Binder mutations against ribonuclease VapC

Target, bacterial ribonuclease VapC: MNYLLDTCVISELVKPRPNTAVTDWLARIPADRLFLSSLTIGELKRGITRLPESKKKSHLMVWLETLLADYGDRILPVDHAVAEAWGIMQARAEDSGQRMSIIDGYIAATASVYQMTVVTRNEGDFSPSHQAILNPWKML

Starting minibinder: NEEEEEEFEIRKFYAELLAKKELRYAIWLAKEEIKETKNPKEREMLEKLLKKFLEIYKERKGR

Modelled complex:
Amino acid sequence: MNYLLDTCVISELVKPRPNTAVTDWLARIPADRLFLSSLTIGELKRGITRLPESKKKSHLMVWLETLLADYGDRILPVDHAVAEAWGIMQARAEDSGQRMSIIDGYIAATASVYQMTVVTRNEGDFSPSHQAILNPWKML
Amino acid sequence: NEEEEEEFEIRKFYAELLAKKELRYAIWLAKEEIKETKNPKEREMLEKLLKKFLEIYKERKGR
Repeated sequence: MNYLLDTCVISELVKPRPNTAVTDWLARIPADRLFLSSLTIGELKRGITRLPESKKKSHLMVWLETLLADYGDRILPVDHAVAEAWGIMQARAEDSGQRMSIIDGYIAATASVYQMTVVTRNEGDFSPSHQAILNPWKML
Repeated sequence: NEEEEEEFEIRKFYAELLAKKELRYAIWLAKEEIKETKNPKEREMLEKLLKKFLEIYKERKGR
């Protein structure tokens, strides 16, 4: 089973005291089963860039750099296949009155193309995609 | 004792980094903490942690 981690999972891990259900779940999963969207990298970079200059910001920039190196090829691109899947998926969601945010739609489309489970706290944000969803916050 | 409690908290923090699959960050941070600490016992513990992390890293990369 391959897992595409939503940005909220990664954001949880940088907290001083991350939720133990999330960290326990992550600890059980082999690293080669964990994937990120390149869009998640962009969201993380934006959040860190907005911080005032500080030791914390400098450490978070290094943390992000090491995250990129650790994941490597497991950071998935938004290519033509993902974009086409996104267009189909979002159009269907819109037809049913259940439009996703642009980023959530691309995460769901990435999961569809690569046959992955979306890992998130925000199950409702992804339900219109009909993708497999796992919420580690509920796995205590 | 206060020294044992501080040592436990440092070990716990680094164990959590490994659980979160953040080995490269743990290595970088341990090196930074070794440079910054003024406590010889803390430096020795961090050096032992760093050695362990580097061994894990080499095993995972096949080096």

All structures and binding effects described here are predicted by computation, and none has been measured in a laboratory.

1. Q: The starting design is the first reference for comparison. Its Lys21 hydrogen-bonds to the backbone of target Leu26, Ala27 and Ile29, its Trp28 lies against target His59 and Val62, and its Arg60 and Arg63 make no lasting contact. What does Lys21Gly/Trp28Tyr/Arg60Gln/Arg63Gln do? A: The set is computed to be strongly unfavorable, and no reliable binding arrangement emerges. The interface mutations are the likelier causes, but this trial cannot separate them.

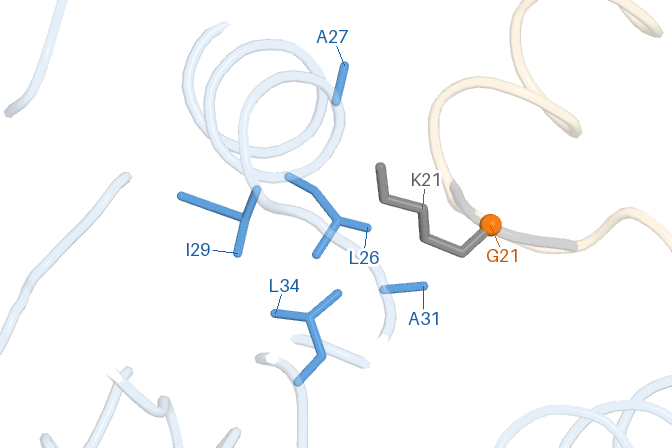
Lys21Gly overlaid near target Leu26, Ala27 and Ile29, with the old side chain gray, the new residue orange and target residues blue. In every panel, a dashed line is a polar contact in that particular model; the text follows the consensus of the predictions, so the two can differ.

2. Q: Binder Glu22 hydrogen-bonds to target Trp63, Arg24 forms a salt bridge with target Asp70, and Tyr25 rests on target Val62 and Trp63. How does Glu22Phe/Arg24Glu/Tyr25Leu fare? A: It is computed to be very unfavorable, leaving the binder's placement uncertain. Glutamate may repel target Asp70, while phenylalanine cannot supply the old hydrogen bond.

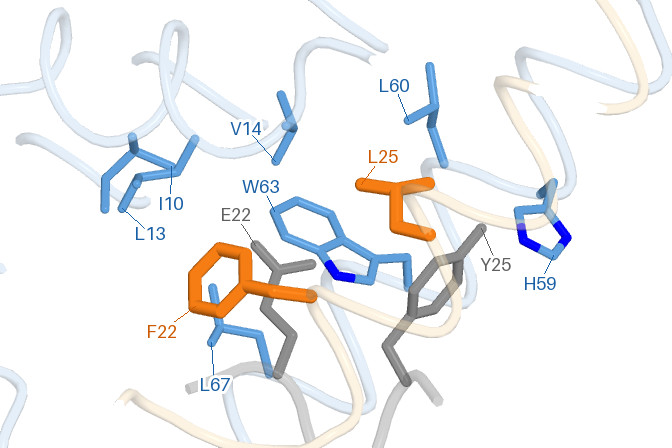
Glu22Phe and Tyr25Leu with target Leu13, Val14 and Trp63.

3. Q: What happens with Trp28Tyr alone, which replaces the ring covering target His59 and Val62? A: This mutation is computed to be strongly unfavorable, with no dependable model of the complex. In this background, tryptophan's broader ring may provide packing that the binder cannot spare.

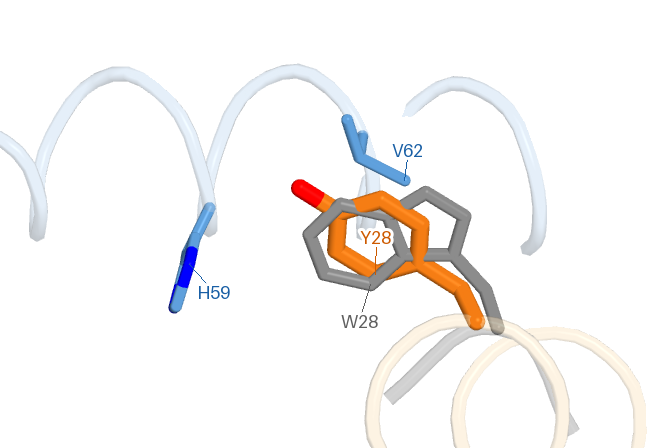
Trp28Tyr beside target His59 and Val62.

4. Q: Binder Lys20 hydrogen-bonds to the backbone of target Leu13 and touches target Thr23 and Leu26. Glu22 bonds to target Trp63, Trp28 covers target His59 and Val62, and Glu3 has no stable partner. What about Glu3Gln/Lys20Thr/Glu22Gln/Trp28Tyr? A: The combination is computed to be favorable and becomes the reference. The binder shifts: Thr20 meets target Leu13 and Thr23, Gln22 keeps the bond and reaches target Leu13, and Tyr28 adds a hydrogen bond to target His59. The accompanying mutations may let tyrosine settle where its hydroxyl is useful.

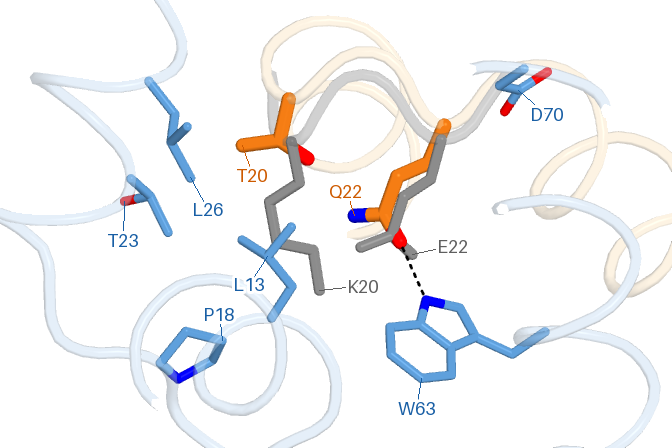
Lys20Thr and Glu22Gln with target Leu13, Thr23 and Trp63.

5. Q: Binder Lys21 still bonds to the backbone of target Leu26, Ala27 and Ile29. What is the effect of Lys21Gln? A: It is computed to be unfavorable. Of those bonds, Gln21 retains only the one to target Ile29. A shorter, neutral amide probably serves this cluster of carbonyl oxygens less well than lysine's charged tip.

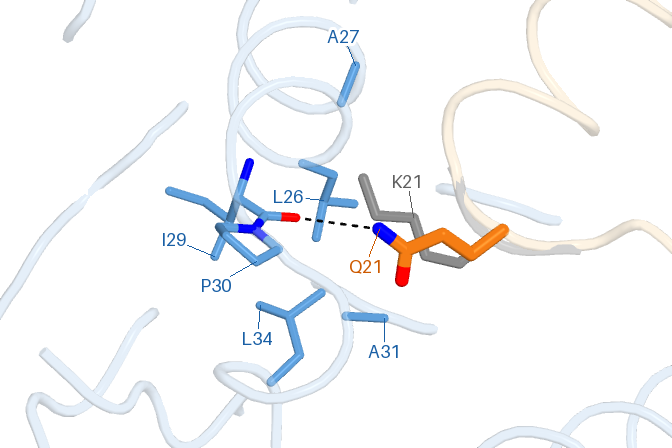
Lys21Gln near target Leu26, Ala27, Ile29 and Ala31.

6. Q: Binder Lys21 holds that same target backbone, Glu36 pairs with target Lys55, and Glu47 has no regular contact. How does Lys21Gly/Glu36Asp/Glu47Lys compare? A: The result is computed to be unfavorable. The binder moves and Gly21 only grazes target Asp70, while Asp36 preserves the salt bridge. The missing backbone bonds are the likely cost.

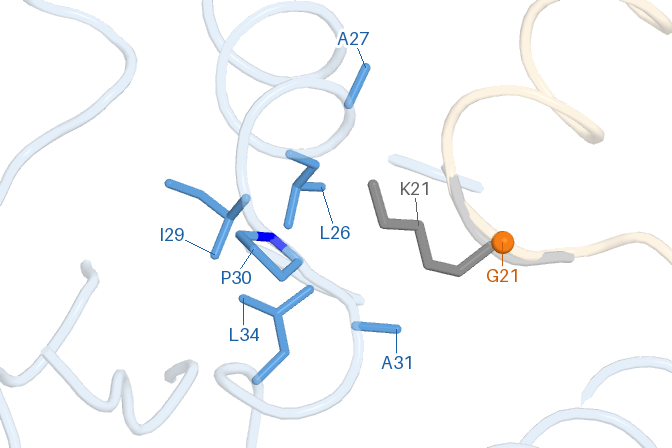
Lys21Gly with target Leu26, Ala27, Ile29 and Pro30.

7. Q: And Lys21Gly by itself, at the residue that bonds to the target backbone and leans on target Ala31? A: Alone, it is computed to be strongly unfavorable, and the binder finds no clear position. This supports an anchoring role for Lys21. The contacts do not explain why trial 6 is milder.

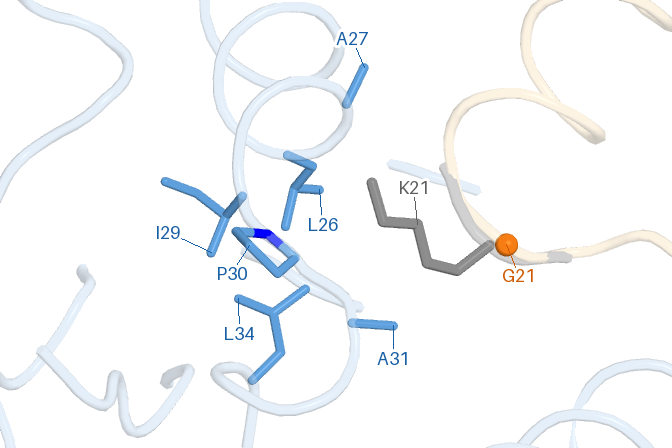
Lys21Gly beside target Ile29, Ala31 and Leu34.

8. Q: Binder Ala19 brushes target Leu26 and Ala27, Gln22 and Tyr25 engage target Trp63, and Arg24 pairs with target Asp70. What follows from Ala19Trp/Gln22Phe/Arg24Trp/Tyr25Met? A: Together they are computed to be highly unfavorable, giving no trustworthy complex. The bulky rings may crowd the interface while giving up hydrogen bonds and a salt bridge.

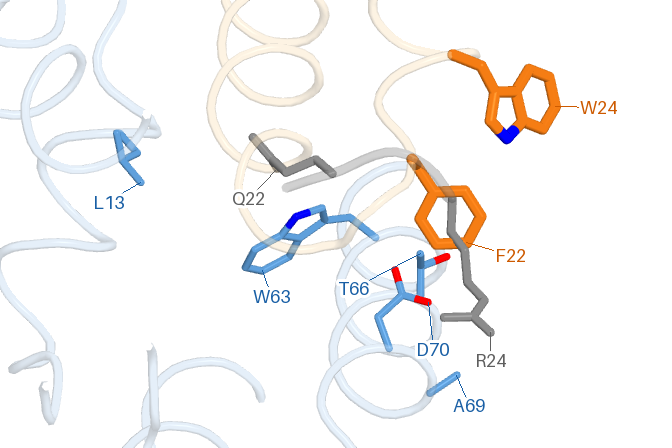
Gln22Phe and Arg24Trp with target Trp63, Thr66 and Asp70.

9. Q: Phe13, in the binder's first helix, makes no persistent target contact. Does Phe13Tyr matter? A: It is computed to be favorable and is carried into the new reference. Tyr13 lightly touches target Asp24 and Ala27, binder Leu17 gains packing against target Leu13, and binder Tyr25 regains target Val62. The hydroxyl may suit this partly polar edge and improve seating nearby.

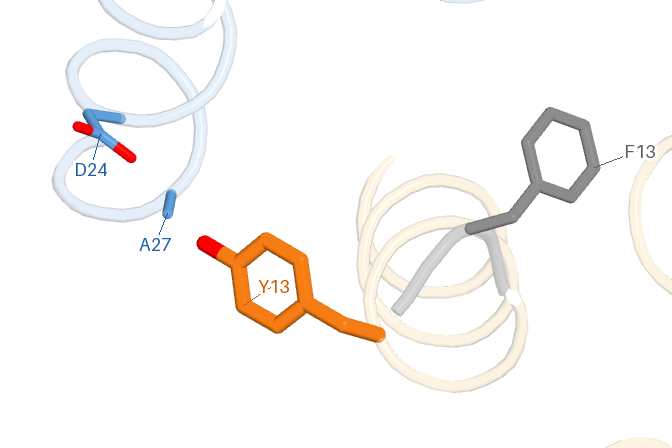
Phe13Tyr overlaid near target Asp24 and Ala27.

10. Q: Binder Gln22 bonds to target Trp63, Arg24 pairs with target Asp70, Glu32 rests on target His59, and Glu36 now just reaches target Lys55. How does Gln22Met/Arg24Asn/Glu32Ser/Glu36Val do? A: This set is computed to be unfavorable. Met22 meets target Trp63 and Leu67 without hydrogen bonding, Asn24 hydrogen-bonds to target Asp70, and Ser32 and Val36 lose contact. The new interactions apparently fail to repay the losses, which include Arg24's salt bridge.

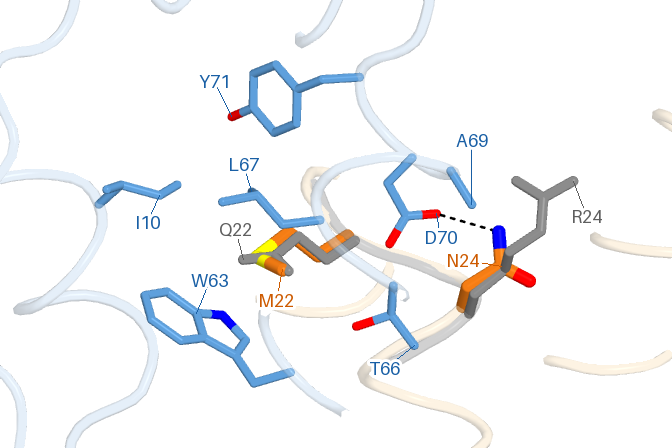
Gln22Met and Arg24Asn with target Trp63, Leu67 and Asp70.

11. Q: Met45, Lys52 and Lys61 sit in the binder's third helix without steadily touching the target. What does Met45Val/Lys52Ile/Lys61Glu bring? A: It is computed to be roughly neutral, so the reference stays. The new residues also lack contacts. As the binder shifts, its Glu16 and Thr20 gain packing while its Tyr14 and Leu17 lose some, possibly an even trade.

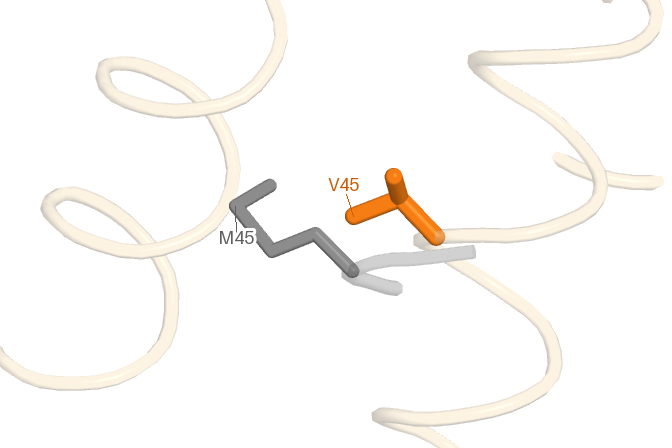
Met45Val, with no target residue close enough to draw.

12. Q: Binder Leu17 lies against target Leu13, Thr23 and Ala27, Lys21 bonds to the target backbone, Tyr28 bonds to target His59, and Glu36 grazes target Lys55. What about Leu17Val/Lys21Ser/Tyr28Phe/Glu36Gln? A: The change is computed to be strongly unfavorable, with no settled placement. Serine probably cannot reach as lysine does, and phenylalanine lacks the bonding hydroxyl, though neither effect is isolated.

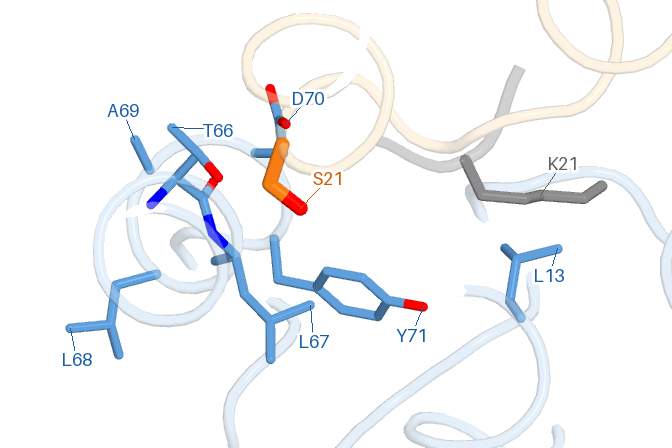
Lys21Ser in an overlay with target Leu13, Thr66 and Asp70.

13. Q: Binder Tyr14 covers target Pro18 and Thr23, Leu17 meets target Leu13, Lys21 bonds to the target backbone, and Arg24 pairs with target Asp70. How does Tyr14Ala/Leu17His/Lys21Arg/Arg24Phe fare? A: It is computed to be very unfavorable, and the complex is unresolved. Arginine preserves the charge at position 21, but its shape, the altered packing or the missing salt bridge could each contribute.

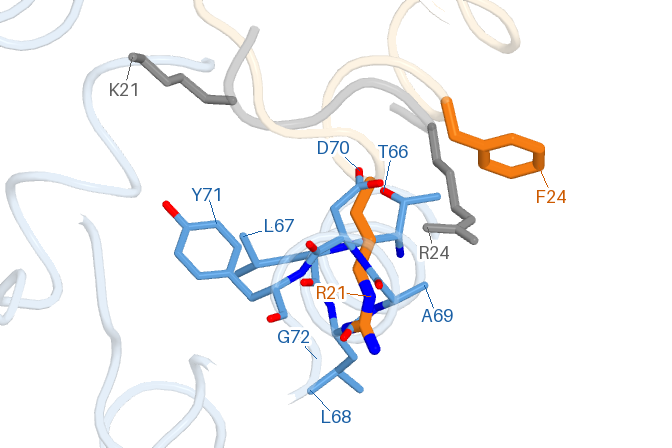
Lys21Arg and Arg24Phe overlaid near target Thr66, Ala69 and Asp70.

14. Q: Binder Glu36 skims target Lys55, while binder Glu33 and Glu55 have no stable partners. What does Glu33Met/Glu36Asp/Glu55Lys do? A: These mutations are computed to be strongly unfavorable. Asp36 still skims target Lys55, the other new residues remain free, and binder Tyr25 loses target Val62. Such small contact changes do not explain so large an effect.

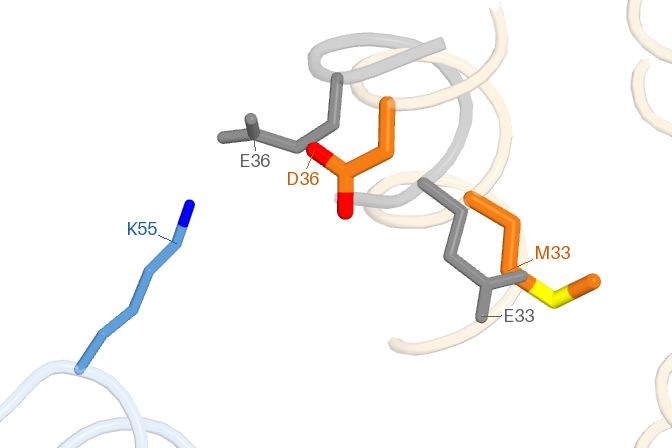
Glu36Asp and Glu33Met with target Lys55.

15. Q: Leu23, in the binder's second helix, hydrogen-bonds through its own backbone to target Asp70. What is the effect of Leu23Glu? A: The swap is computed to be highly unfavorable. Glu23 loses the contact and the binder shifts, rearranging the packing along its first helix. Repulsion from target Asp70 is a plausible cause.

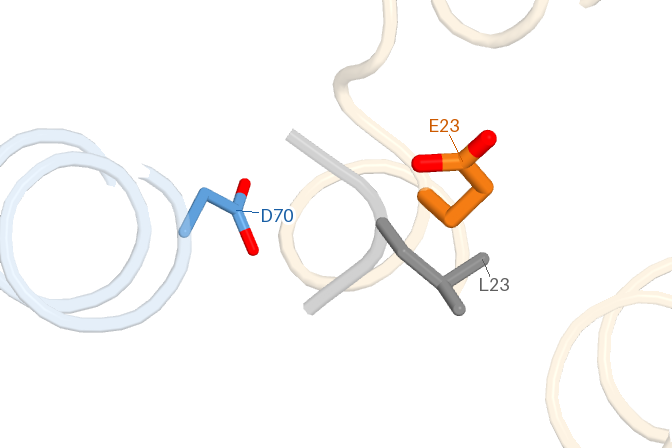
Leu23Glu beside target Asp70.

16. Q: How does Tyr14Thr compare, given that the binder's ring rests on target Pro18 and Thr23? A: It is computed to be unfavorable. Thr14 retains only a glancing contact with target Pro18, suggesting that it is too small to cover this patch.

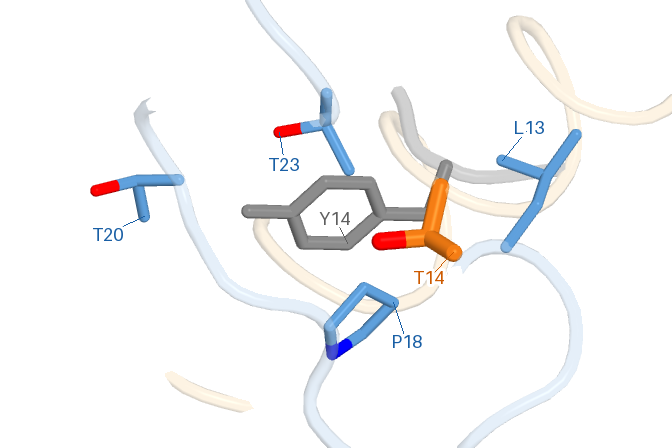
Tyr14Thr near target Pro18 and Thr23.

17. Q: Besides bonding to the target backbone, binder Lys21 nestles among target Leu13, Leu26, Ala31 and Leu34. What happens with Lys21Trp? A: Tryptophan is computed to be strongly unfavorable, yielding no reliable arrangement. Despite the nonpolar surroundings, a rigid ring probably cannot imitate a slender chain ending in a charged hydrogen-bond donor.

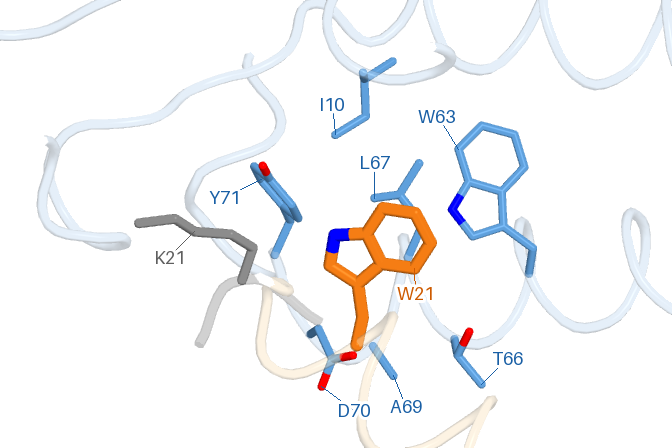
Lys21Trp in an overlay with target Trp63, Leu67 and Asp70.

18. Q: Binder Glu6 and Glu16 in the first helix, and Ile56 in the third, lack consistent target contacts. What does Glu6Lys/Glu16Asn/Ile56Glu bring? A: The set is computed to be favorable and becomes the reference. Asn16 brushes target Pro18 and Thr23. The binder shifts so that Tyr13 bonds to the backbone of target Val14 and lies on target Pro16, and Thr20 meets target Leu13, while binder Tyr14 and Leu17 lose packing. This reseating may explain the gain, but no single mutation can be credited.

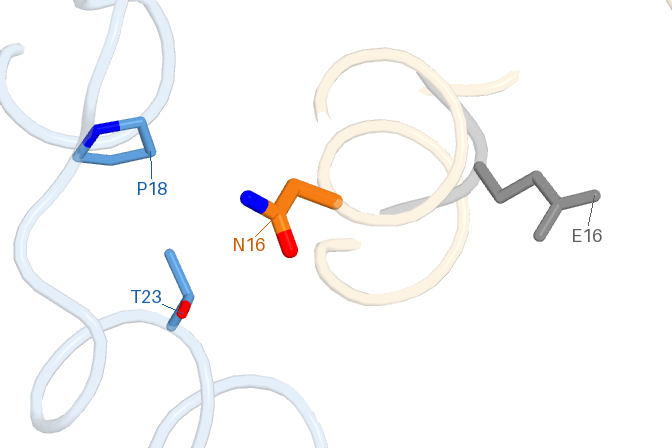
Glu16Asn overlaid near target Pro18 and Thr23.

19. Q: Binder Glu9 grazes target Arg17, Thr20 fits against target Leu13, Thr23 and Leu26, and Gln22 bonds to target Trp63 and the backbone of target Leu13. How does Glu9Lys/Thr20Gln/Gln22Trp fare? A: It is computed to be very unfavorable, with no well-defined complex. Larger residues may crowd the site and disrupt the hydrogen bonds, and lysine may repel target Arg17.

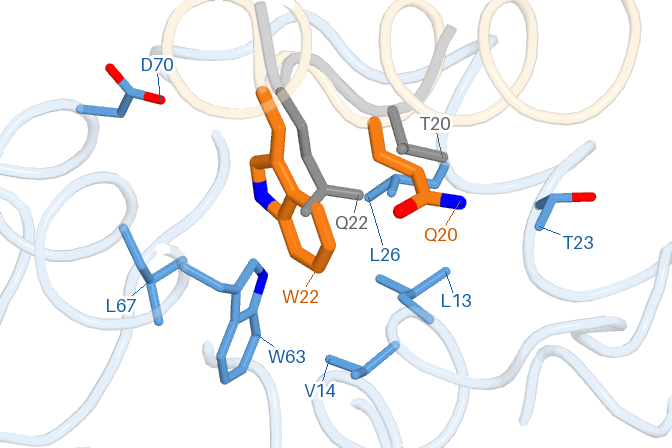
Gln22Trp and Thr20Gln with target Leu13, Thr23 and Trp63.

The best design is the reference from trial 18, which also carries the mutations of trials 4 and 9. It is computed to be far more favorable than the start, with a confidently modelled interface.

Final sequence: NEQEEKEFEIRKYYANLLATKQLRYAIYLAKEEIKETKNPKEREMLEKLLKKFLEEYKERKGR

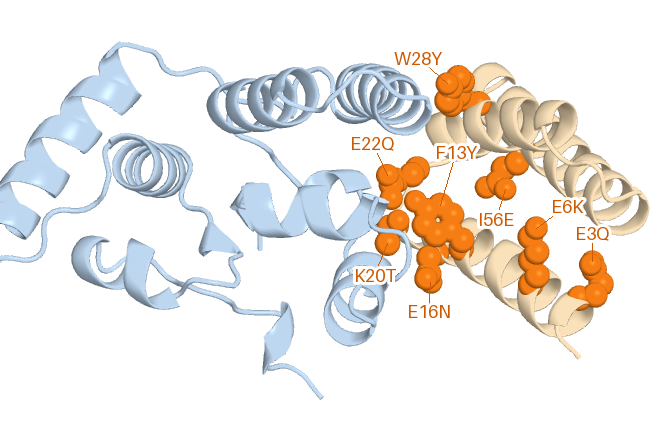
The final complex, with the target pale blue, the binder pale orange and side chains that differ from the start as orange spheres.

Against VapC, the predictions most clearly favor lysine at binder position 21, bonding to the backbone of target Leu26 and Ile29. Beside it, they favor a compact Thr20 against target Leu13, Thr23 and Leu26, a polar Gln22 linking target Leu13 and Trp63, and a positive Arg24 facing target Asp70. Binder Tyr25 supplies a ring against target Val14, Trp63 and Thr66. The evidence for these neighbors comes only from combined mutations.

Further out, the predictions favor rings that can also hydrogen-bond: Tyr13 at target Val14 and Pro16, and Tyr28 at target His59 and Val62, although Tyr28 is unfavorable when introduced alone. Binder Leu29 and Glu32 also rest on target His59, and Glu36 pairs with target Lys55. The predictions argue against replacing Lys21, placing an acid near target Asp70, and trading the central polar side chains for bulky nonpolar ones.